Target, an HTH hxlR-type domain-containing protein from bacteria: MANKMGYLSCLDTVKPVRDAIDVINGKWKLPIIISVMTGNERFTDIQESIPGITPKVLAKELKDLEQHQLIKRVVVDDYPVKILYKPEPYADTLTPIIDALKNWGLNHRKRIFNKE

Starting antibody Fv, numbered sequentially along each chain: VH: EVQLVESGAEVKKPGASVKVSCKASGYDFLKSFMHWVRQAPGQRLEWMGWINPEKAYPKYSQKFQDRVTITRDTSASTAYMELSSLRSEDTAIYYCARTNPRINFDEDYEPEEYDFYWGQGTLVTVSS VL: QSALTQPASVSGSPGQSITISCTGTSSDGEKYYPNSWFQQHPGKAPKLMLYDVSKRPSGVSSRFSGSKSGNTASLTISGLQAEDEADYYCSSEDVIGTIVFGGGTKLTVL

Predicted starting complex, target first:
């Protein structure tokens, strides 16, 4: 009983962490989110803000982020028609997480390199 | 030389609005964010929001988001902060402040020296 | 509760070193990481003294130094001088430029 309950409690912790990593993992998702959250709303503006990203990769990542409810695609009825990418309010919940990762990474880098 | 010159002091009645201007010179206005920060007499600094002037895109603190509007005029290199539904608690000095960009996604990029340059402040007094 | 906690006041004598602390709070996945310090003399705009915990902008005396341990940042002023008497604010700036300020610490030079 006690061993089974302790084991199940560990699994209950790992699953939510894995789900979070699946959302933000990879080379492009965090840069795209930050770019959109700082005012790059057009596809070409986002692409220009992130050196090395191709249009095909950006389109795929934006679709994934939309499916995770972090970014929304907005069609503006104008001439010509405009497609804008805007952050969902939910995306604001990521900034403390990104800051925690940044601070941990900075401390980890100091520990590994001892003086950088 | 970077300069931020704010508009003159204002006296307002409760319920009115105020619009403070911040004219920038000495740098590329579009390439830096402009912040607005206030300080009531004897009180702490409070961040109100920023604007990305290139994209005309503002971000507001949760405390002020319902009453503050931050805009800019690129041809005048000027940012504006408008606060509506004024109360006596809004009596404060309102600062604009310029920061250089800190985000770059190029792996080879070396961060520039951080700069946080303040305007002289605009006193807004709200009294009946 | 304040997101960044500073002592209300500190004091020191000329020539001494003093340290001002700033502790970020965390709850429910929110954390505030103090990373900058501002000096403000009466009637004047604040001035940036330290950023990225320990980096000094050009023109700031090396008597001002910064460090961090966990969620607590420290500003140390060595060789205290009369003109150091001012209010000192820590701040936390996140990855998209959102800022939170501490309540401020009044430094008195005796």
């Amino acid at each position: 009983m006690a061993n089974k309950m302790g084991y199940l409690s560990c699994l209950d912790t790992v699953k939510p962490v894995r789900d979070a990593i699946d959302v933000i993992n990879g080379k492009w998702k965090l840069p795209i989110i930050i770019s959109v959250m700082t005012g790059n709303e057009r596809f070409t503006d986002i692409q220009e803000s992130i050196p090395g990203i191709t249009p095909k990769v950006l389109a795929k990542e934006l679709k994934d982020l939309e499916q995770h409810q972090l970014i929304k695609r907005v069609v503006v009825d104008d001439y010509p028609v405009k497609i804008l990418y805007k952050p969902e309010p939910y995306a604001d919940t990521l900034t403390p997480i990104i800051d925690a990762l940044k601070n941990w990474g900075l401390n980890h880098r100091k520990r590994i390199f001892n003086k950088e | 030389e970077v300069q931020l010159v704010e508009s003159g002091a204002e006296v307002k009645k409760p319920g009115a609005s105020v619009k403070v201007s911040c004219k920038a010179s000495g740098y590329d206005f579009l390439k830096s964010f402009m912040h607005w920060v206030r300080q009531a007499p004897g009180q702490r600094l409070e961040w109100m929001g920023w604007i990305n002037p290139e994209k005309a895109y503002p971000k507001y603190s949760q405390k002020f988001q319902d009453r503050v509007t931050i805009t800019r005029d690129t041809s005048a290199s000027t940012a504006y902060m408008e606060l509506s539904s004024l109360r006596s608690e809004d009596t404060a000095i309102y600062y604009c402040a310029r920061t250089n960009p800190r985000i770059n996604f190029d792996e080879d990029y070396e961060p520039e020296e951080y700069d946080f340059y303040w305007g002289q402040g605009t006193l807004v007094t709200v009294s009946s | 509760q304040s997101a960044l906690t500073q002592p209300a006041s500190v004091s020191g004598s000329p020539g001494q070193s003093i340290t001002i602390s700033c502790t970020g709070t965390s709850s429910d996945g929110e954390k505030y990481y103090p990373n900058s310090w501002f000096q403000q003399h009466p009637g004047k705009a604040p001035k940036l003294m330290l950023y990225d915990v320990s980096k000094r902008p050009s023109g700031v005396s090396s008597r001002f130094s910064g460090s961090k341990s966990g969620n607590t940042a420290s500003l140390t002023i060595s060789g205290l001088q009369a003109e150091d008497e001012a209010d000192y604010y820590c701040s936390s700036e996140d990855v998209i430029g959102t800022i939170v300020f501490g309540g401020g610490t009044k430094l008195t030079v005796l």

The site is mainly helical. The heavy chain covers target P31 to E41 and nearby D45, I50 and P51, while the light chain lies along target T95 to N103. The chains meet around target M37 and T38. Every structure and binding outcome here is computed, and none is measured.

## Round 1

The starting design is our reference. The edits are heavy-chain W50F and Y57R and light-chain Y33I and D94F. W50 rests on target T38, Y57 on M37 to G39, and Y33 on D99, A100 and N103, while D94 sits near the like-charged D99.

Predicted binding is far weaker, with no reliable placement of the antibody. Altering three aromatic contacts together may remove too much packing.

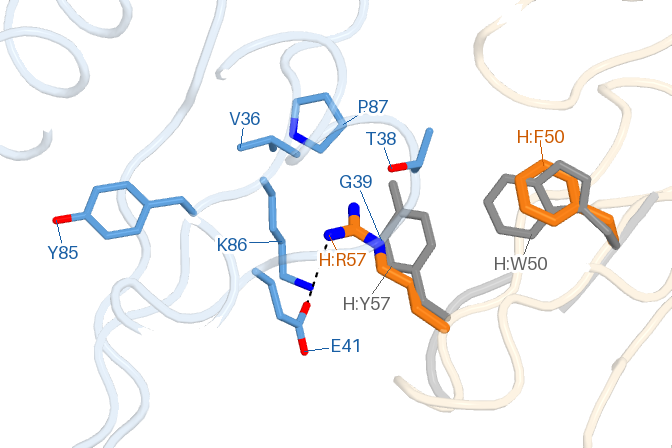
Heavy-chain Y57R and W50F near target T38, G39 and E41, with old side chains gray, new ones orange and target residues blue. Dashes in these pictures mark polar contacts in a single prediction; only those that persist from model to model count as bonds in the text.

## Round 2

Heavy-chain Y57H and K59V change the ring over target M37 to G39 and the salt bridge to D92. Light-chain V95L changes a residue that touches target I98 and hydrogen-bonds to D99 through the backbone.

The set is predicted to be very damaging. No convincing complex emerges, so the cause cannot be localized.

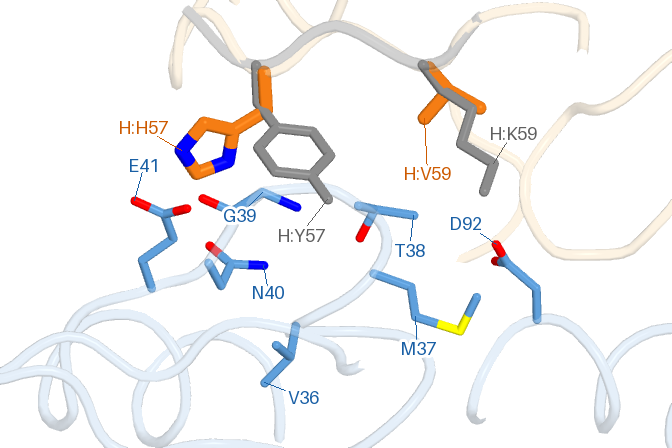
Heavy-chain Y57H and K59V near target T38 and D92, overlaid on the reference pose.

## Round 3

Heavy-chain K55L and F105Y accompany light-chain Y33W and D94Y. K55 pairs with target D45, and F105 lies against P31, I34 and I50; Y33 and D94 border target D99.

These are predicted to weaken binding greatly, leaving the pose uncertain. Leucine cannot keep the salt bridge, and the larger rings may crowd the interface.

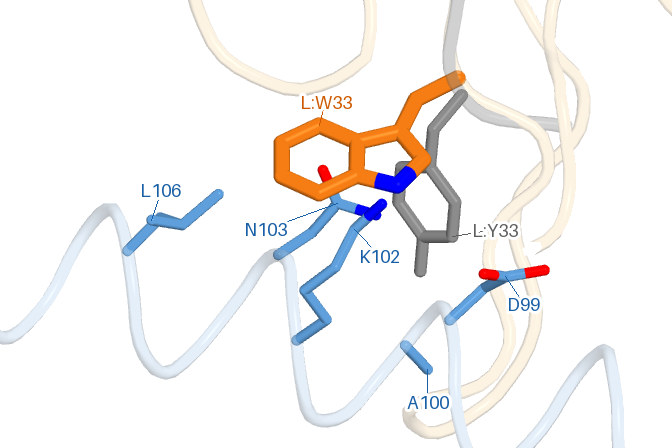
Light-chain Y33W near target D99, A100 and N103, overlaid on the reference pose.

## Round 4

Heavy-chain K59N replaces the partner of target D92. Light-chain G29R and Y33R replace a glycine grazing target P96 and the ring on D99, A100 and N103.

The combination is predicted to be tolerated, with little change, and the reference stays. N59 and R33 make no steady contact, and R29 still only grazes target P96. Light-chain V95 gains target T95 but loses its hydrogen bond. The salt bridge and ring seem dispensable here, though compensation is possible.

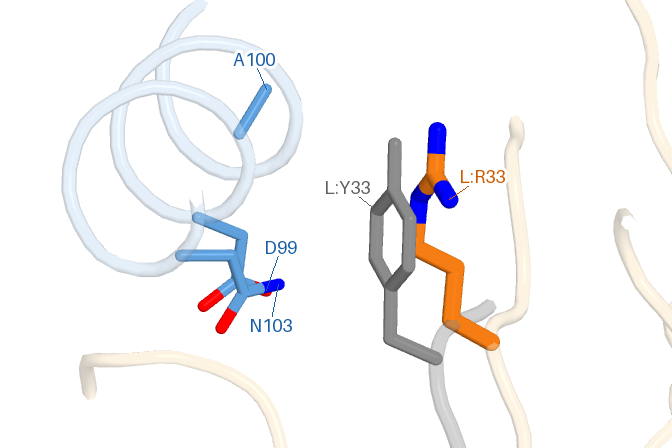
Light-chain Y33R beside target D99, A100 and N103.

## Round 5

Heavy-chain F33G and Y57R come with light-chain V95R and I96V. F33, Y57 and I96 all touch target T38, and V95 touches I98.

Predicted binding falls sharply, and no dependable pose remains. Stripping the packing around target T38 while bringing a charge toward I98 is a plausible explanation.

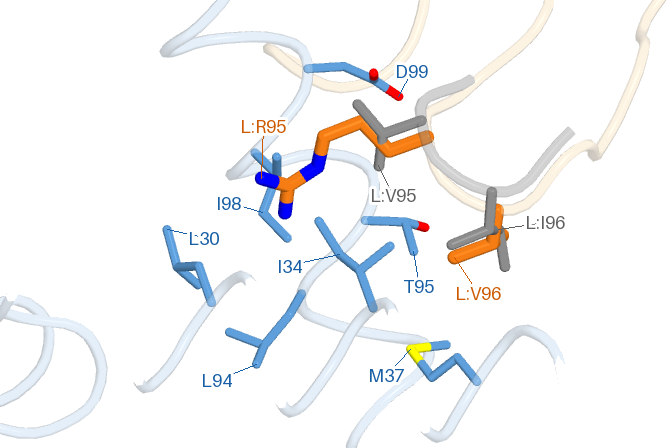
Light-chain V95R and I96V near target M37, T95 and I98, overlaid on the reference pose.

## Round 6

The heavy chain takes Y57W, F105V and E107Q. Y57 covers target M37 to G39, F105 covers P31, I34 and I50, and E107 brushes K27.

Predicted binding is weaker. W57 hydrogen-bonds to the target M37 backbone and reaches E41 and P87, and Q107 settles against K27, but V105 keeps only P31. The lost hydrophobic coverage may outweigh those gains.

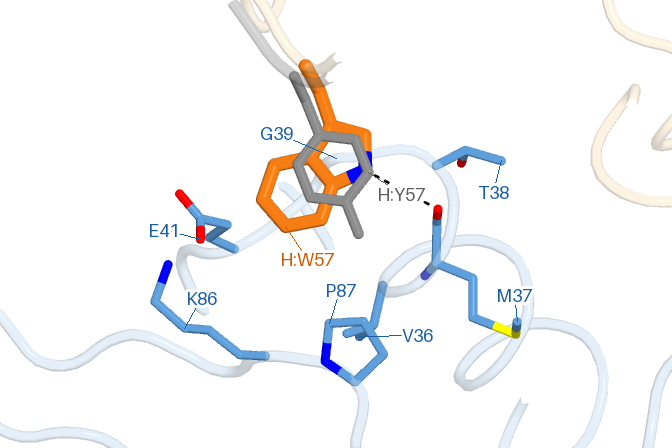
Heavy-chain Y57W beside target M37, T38, E41 and P87.

## Round 7

Heavy-chain N52H changes the residue hydrogen-bonded to the target T38 backbone. Light-chain E30Y, Y33T and V95E change residues at target P96, D99 to N103, and I98, respectively.

This is predicted to be severely damaging, with no trustworthy pose. A glutamate beside hydrophobic target I98 and acidic D99 is one suspect among several.

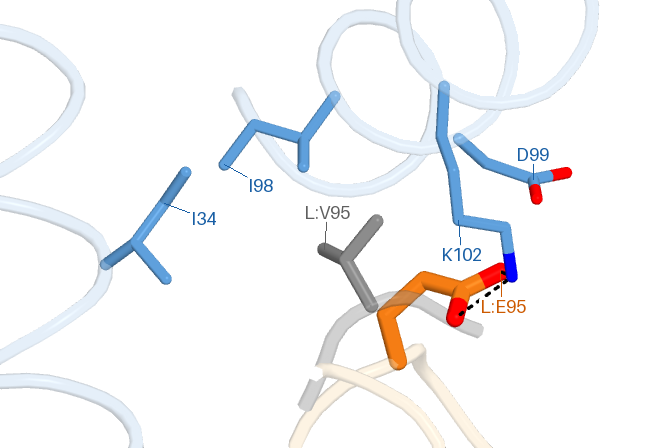
Light-chain V95E near target I98, D99 and K102.

## Round 8

Heavy-chain F105P replaces the ring on target P31, I34 and I50. Light-chain G29R and Y33F alter residues by target P96 and D99 to N103.

Predicted binding is much weaker, and the docking is unresolved. Since G29R and a harsher change at light-chain 33 were tolerated in round 4, I suspect the proline, which removes a ring and constrains the loop.

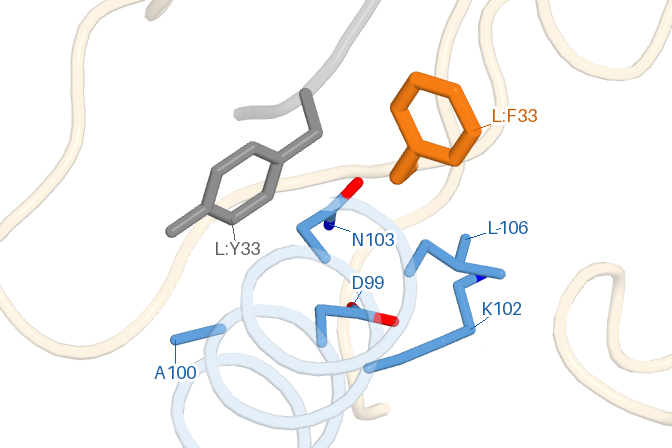
Light-chain Y33F near target D99, A100 and N103, overlaid on the reference pose.

## Round 9

Light-chain V95P stands alone. The valine touches target I98 and makes the backbone hydrogen bond to D99.

The edit is predicted to weaken binding. Proline contacts target T95, I98 and D99, but it has no amide hydrogen and the bond disappears. Light-chain Y33 also loses target A100, and I96 loses T95, suggesting that a shifted loop adds to the cost.

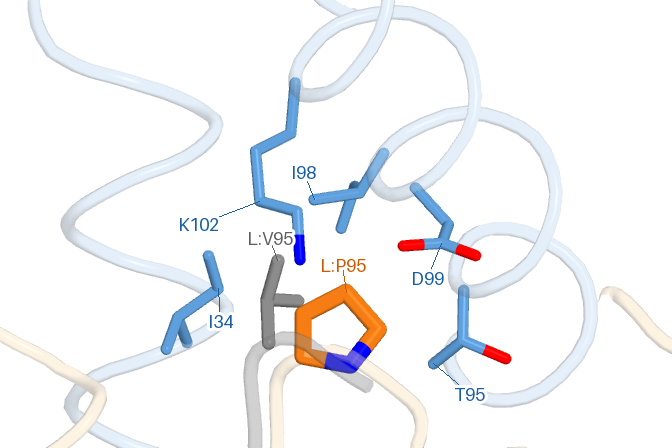
Light-chain V95P beside target T95, I98 and D99.

## Round 10

Light-chain N35E changes a CDR-L1 residue with no steady target contact.

Predicted binding is stronger, and this becomes the reference. The glutamate makes no steady contact either, so contacts do not explain the gain. Longer-range attraction to target K102 is one possibility.

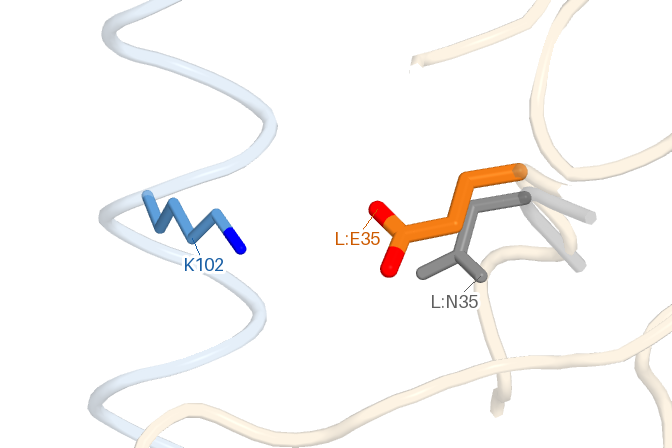
Light-chain N35E with target K102.

## Round 11

Heavy-chain T99A trims a CDR-H3 residue that lies clear of the target.

Predicted binding is essentially unchanged, and the edit is not kept. Alanine also stays clear, so this side chain probably matters little to the interface.

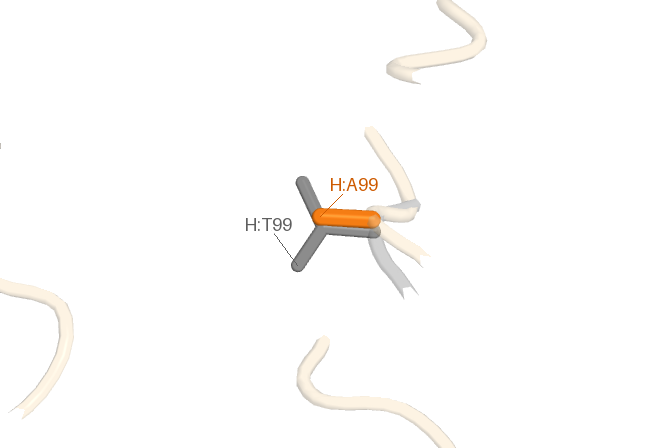
Heavy-chain T99A, with no target residue close enough to draw.

## Round 12

The heavy chain takes K55Y, Y57F, F105A and D106W. The old residues meet target G39 and D45, M37 to E41, the P31/I34/I50 patch, and P51, respectively.

A large loss of binding is predicted, without a credible pose. Giving up a salt bridge and the ring at heavy-chain 105 together could account for it.

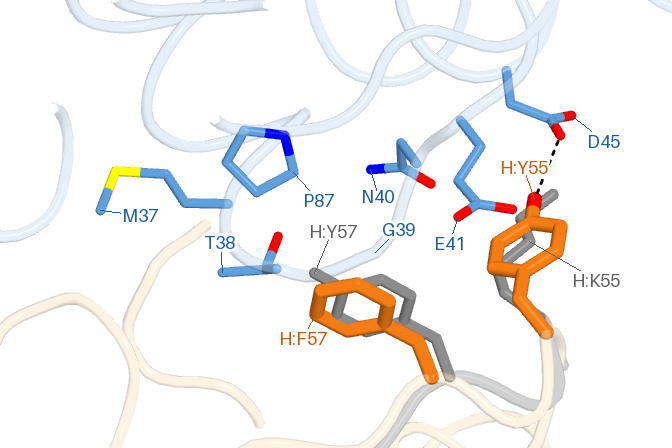
Heavy-chain Y57F and K55Y near target T38, E41 and D45.

## Round 13

Heavy-chain P53V and D115S join light-chain P57A and D94N. Only D94 contacts the target, touching T95 close to the like-charged D99.

The set is predicted to be advantageous, and all four edits enter the reference. N94 keeps target T95 without the repulsion, and light-chain V95 now packs against D99, although heavy-chain F33 loses T38. Charge relief is an attractive explanation, but the three noncontacting edits could contribute.

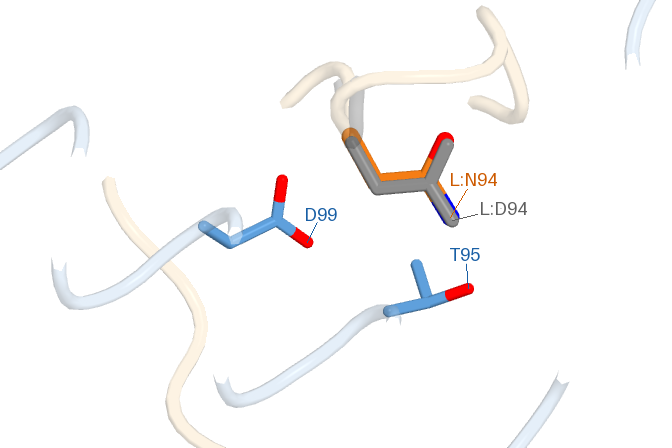
Light-chain D94N beside target T95 and D99.

## Round 14

Heavy-chain K55Y changes the partner of target D45. Light-chain N94D, V95M and I96T change residues touching target T95, I98 and D99, and M37 and T38, respectively.

Predicted binding is far weaker, and the model cannot place the antibody confidently. Restored repulsion, a lost salt bridge and poorer hydrophobic packing may all contribute.

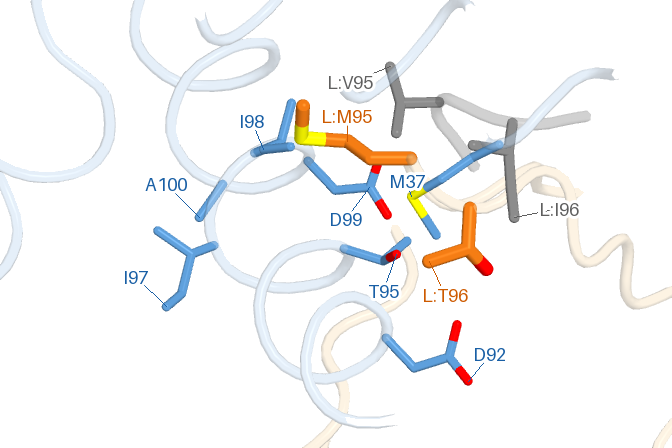
Light-chain V95M and I96T near target M37, T95 and I98, overlaid on the reference pose.

## Round 15

Heavy-chain T99A returns with light-chain E30K and G97L. E30 rests on target P96; the others have no steady contact.

Together they are predicted to strengthen binding, and all are carried forward. K30 keeps target P96, while A99 and L97 stay clear. Heavy-chain K55 adds packing on target D45, and I103 on T38. T99A was neutral alone, so I lean toward the light-chain edits, perhaps through a charge better suited to this acidic helix.

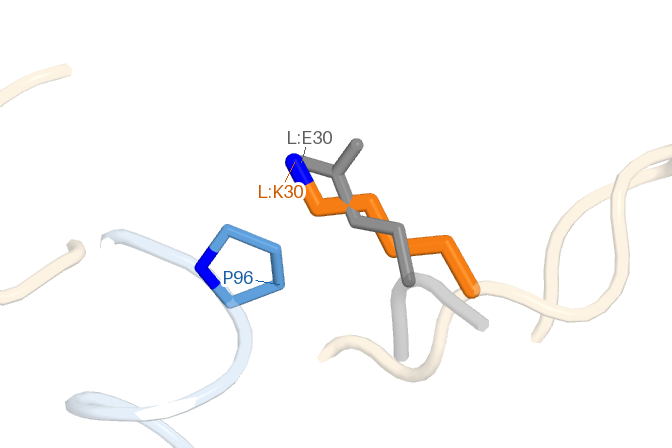
Light-chain E30K beside target P96.

## Round 16

Light-chain I96A shortens the side chain lying across target M37, T38 and T95.

Predicted binding is weaker, so the reference stands. Alanine loses those contacts, and light-chain L97 moves onto target T38. Heavy-chain K59 loses its salt bridge and light-chain K30 leaves target P96, suggesting that isoleucine helps seat both chains.

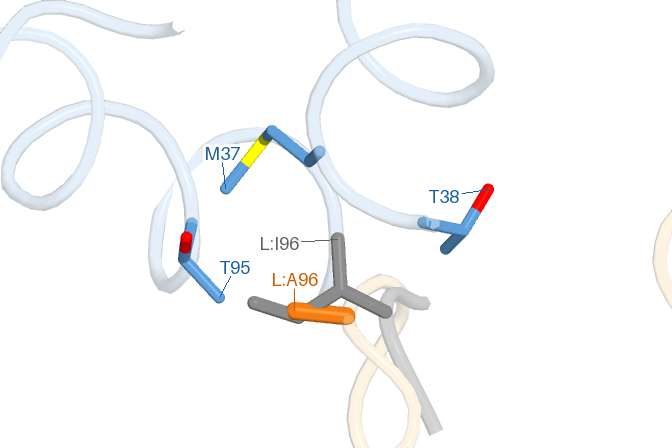
Light-chain I96A near target M37, T38 and T95.

## The final design

The best design comes from round 15, with a confident modelled interface and far stronger predicted binding than the start. It carries heavy-chain P53V, T99A and D115S and light-chain E30K, N35E, P57A, D94N and G97L.

Final sequences: VH: EVQLVESGAEVKKPGASVKVSCKASGYDFLKSFMHWVRQAPGQRLEWMGWINVEKAYPKYSQKFQDRVTITRDTSASTAYMELSSLRSEDTAIYYCARANPRINFDEDYEPEEYSFYWGQGTLVTVSS VL: QSALTQPASVSGSPGQSITISCTGTSSDGKKYYPESWFQQHPGKAPKLMLYDVSKRASGVSSRFSGSKSGNTASLTISGLQAEDEADYYCSSENVILTIVFGGGTKLTVL

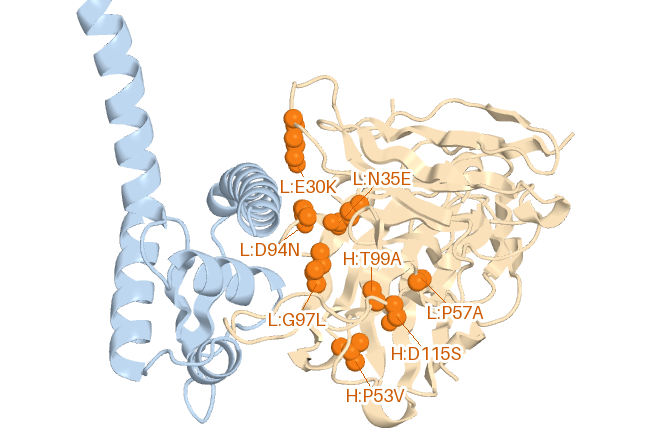
The final complex, with the target pale blue, the binder pale orange and changed side chains as orange spheres.

## What this target wants

The predictions favor preserving the central contacts and tuning their surroundings. The clearest evidence supports a sizeable hydrophobic side chain at light-chain 96, against target M37, T38 and T95, and valine rather than proline at light-chain 95, hydrogen-bonded to D99. Glutamate at light-chain 35 helps on its own, for uncertain reasons.

Grouped edits suggest keeping heavy-chain F33, W50 and Y57 as aromatics around target T38, N52 for its backbone hydrogen bond, K55 opposite D45, and F105 on the P31/I34/I50 patch. Near target P96 and D99, the predictions lean toward neutral light-chain 94 and basic light-chain 30. Heavy-chain K59 and light-chain Y33 appear more negotiable. They disfavor shrinking the hydrophobic anchors, placing acids directly beside target D99, or replacing several central contacts at once.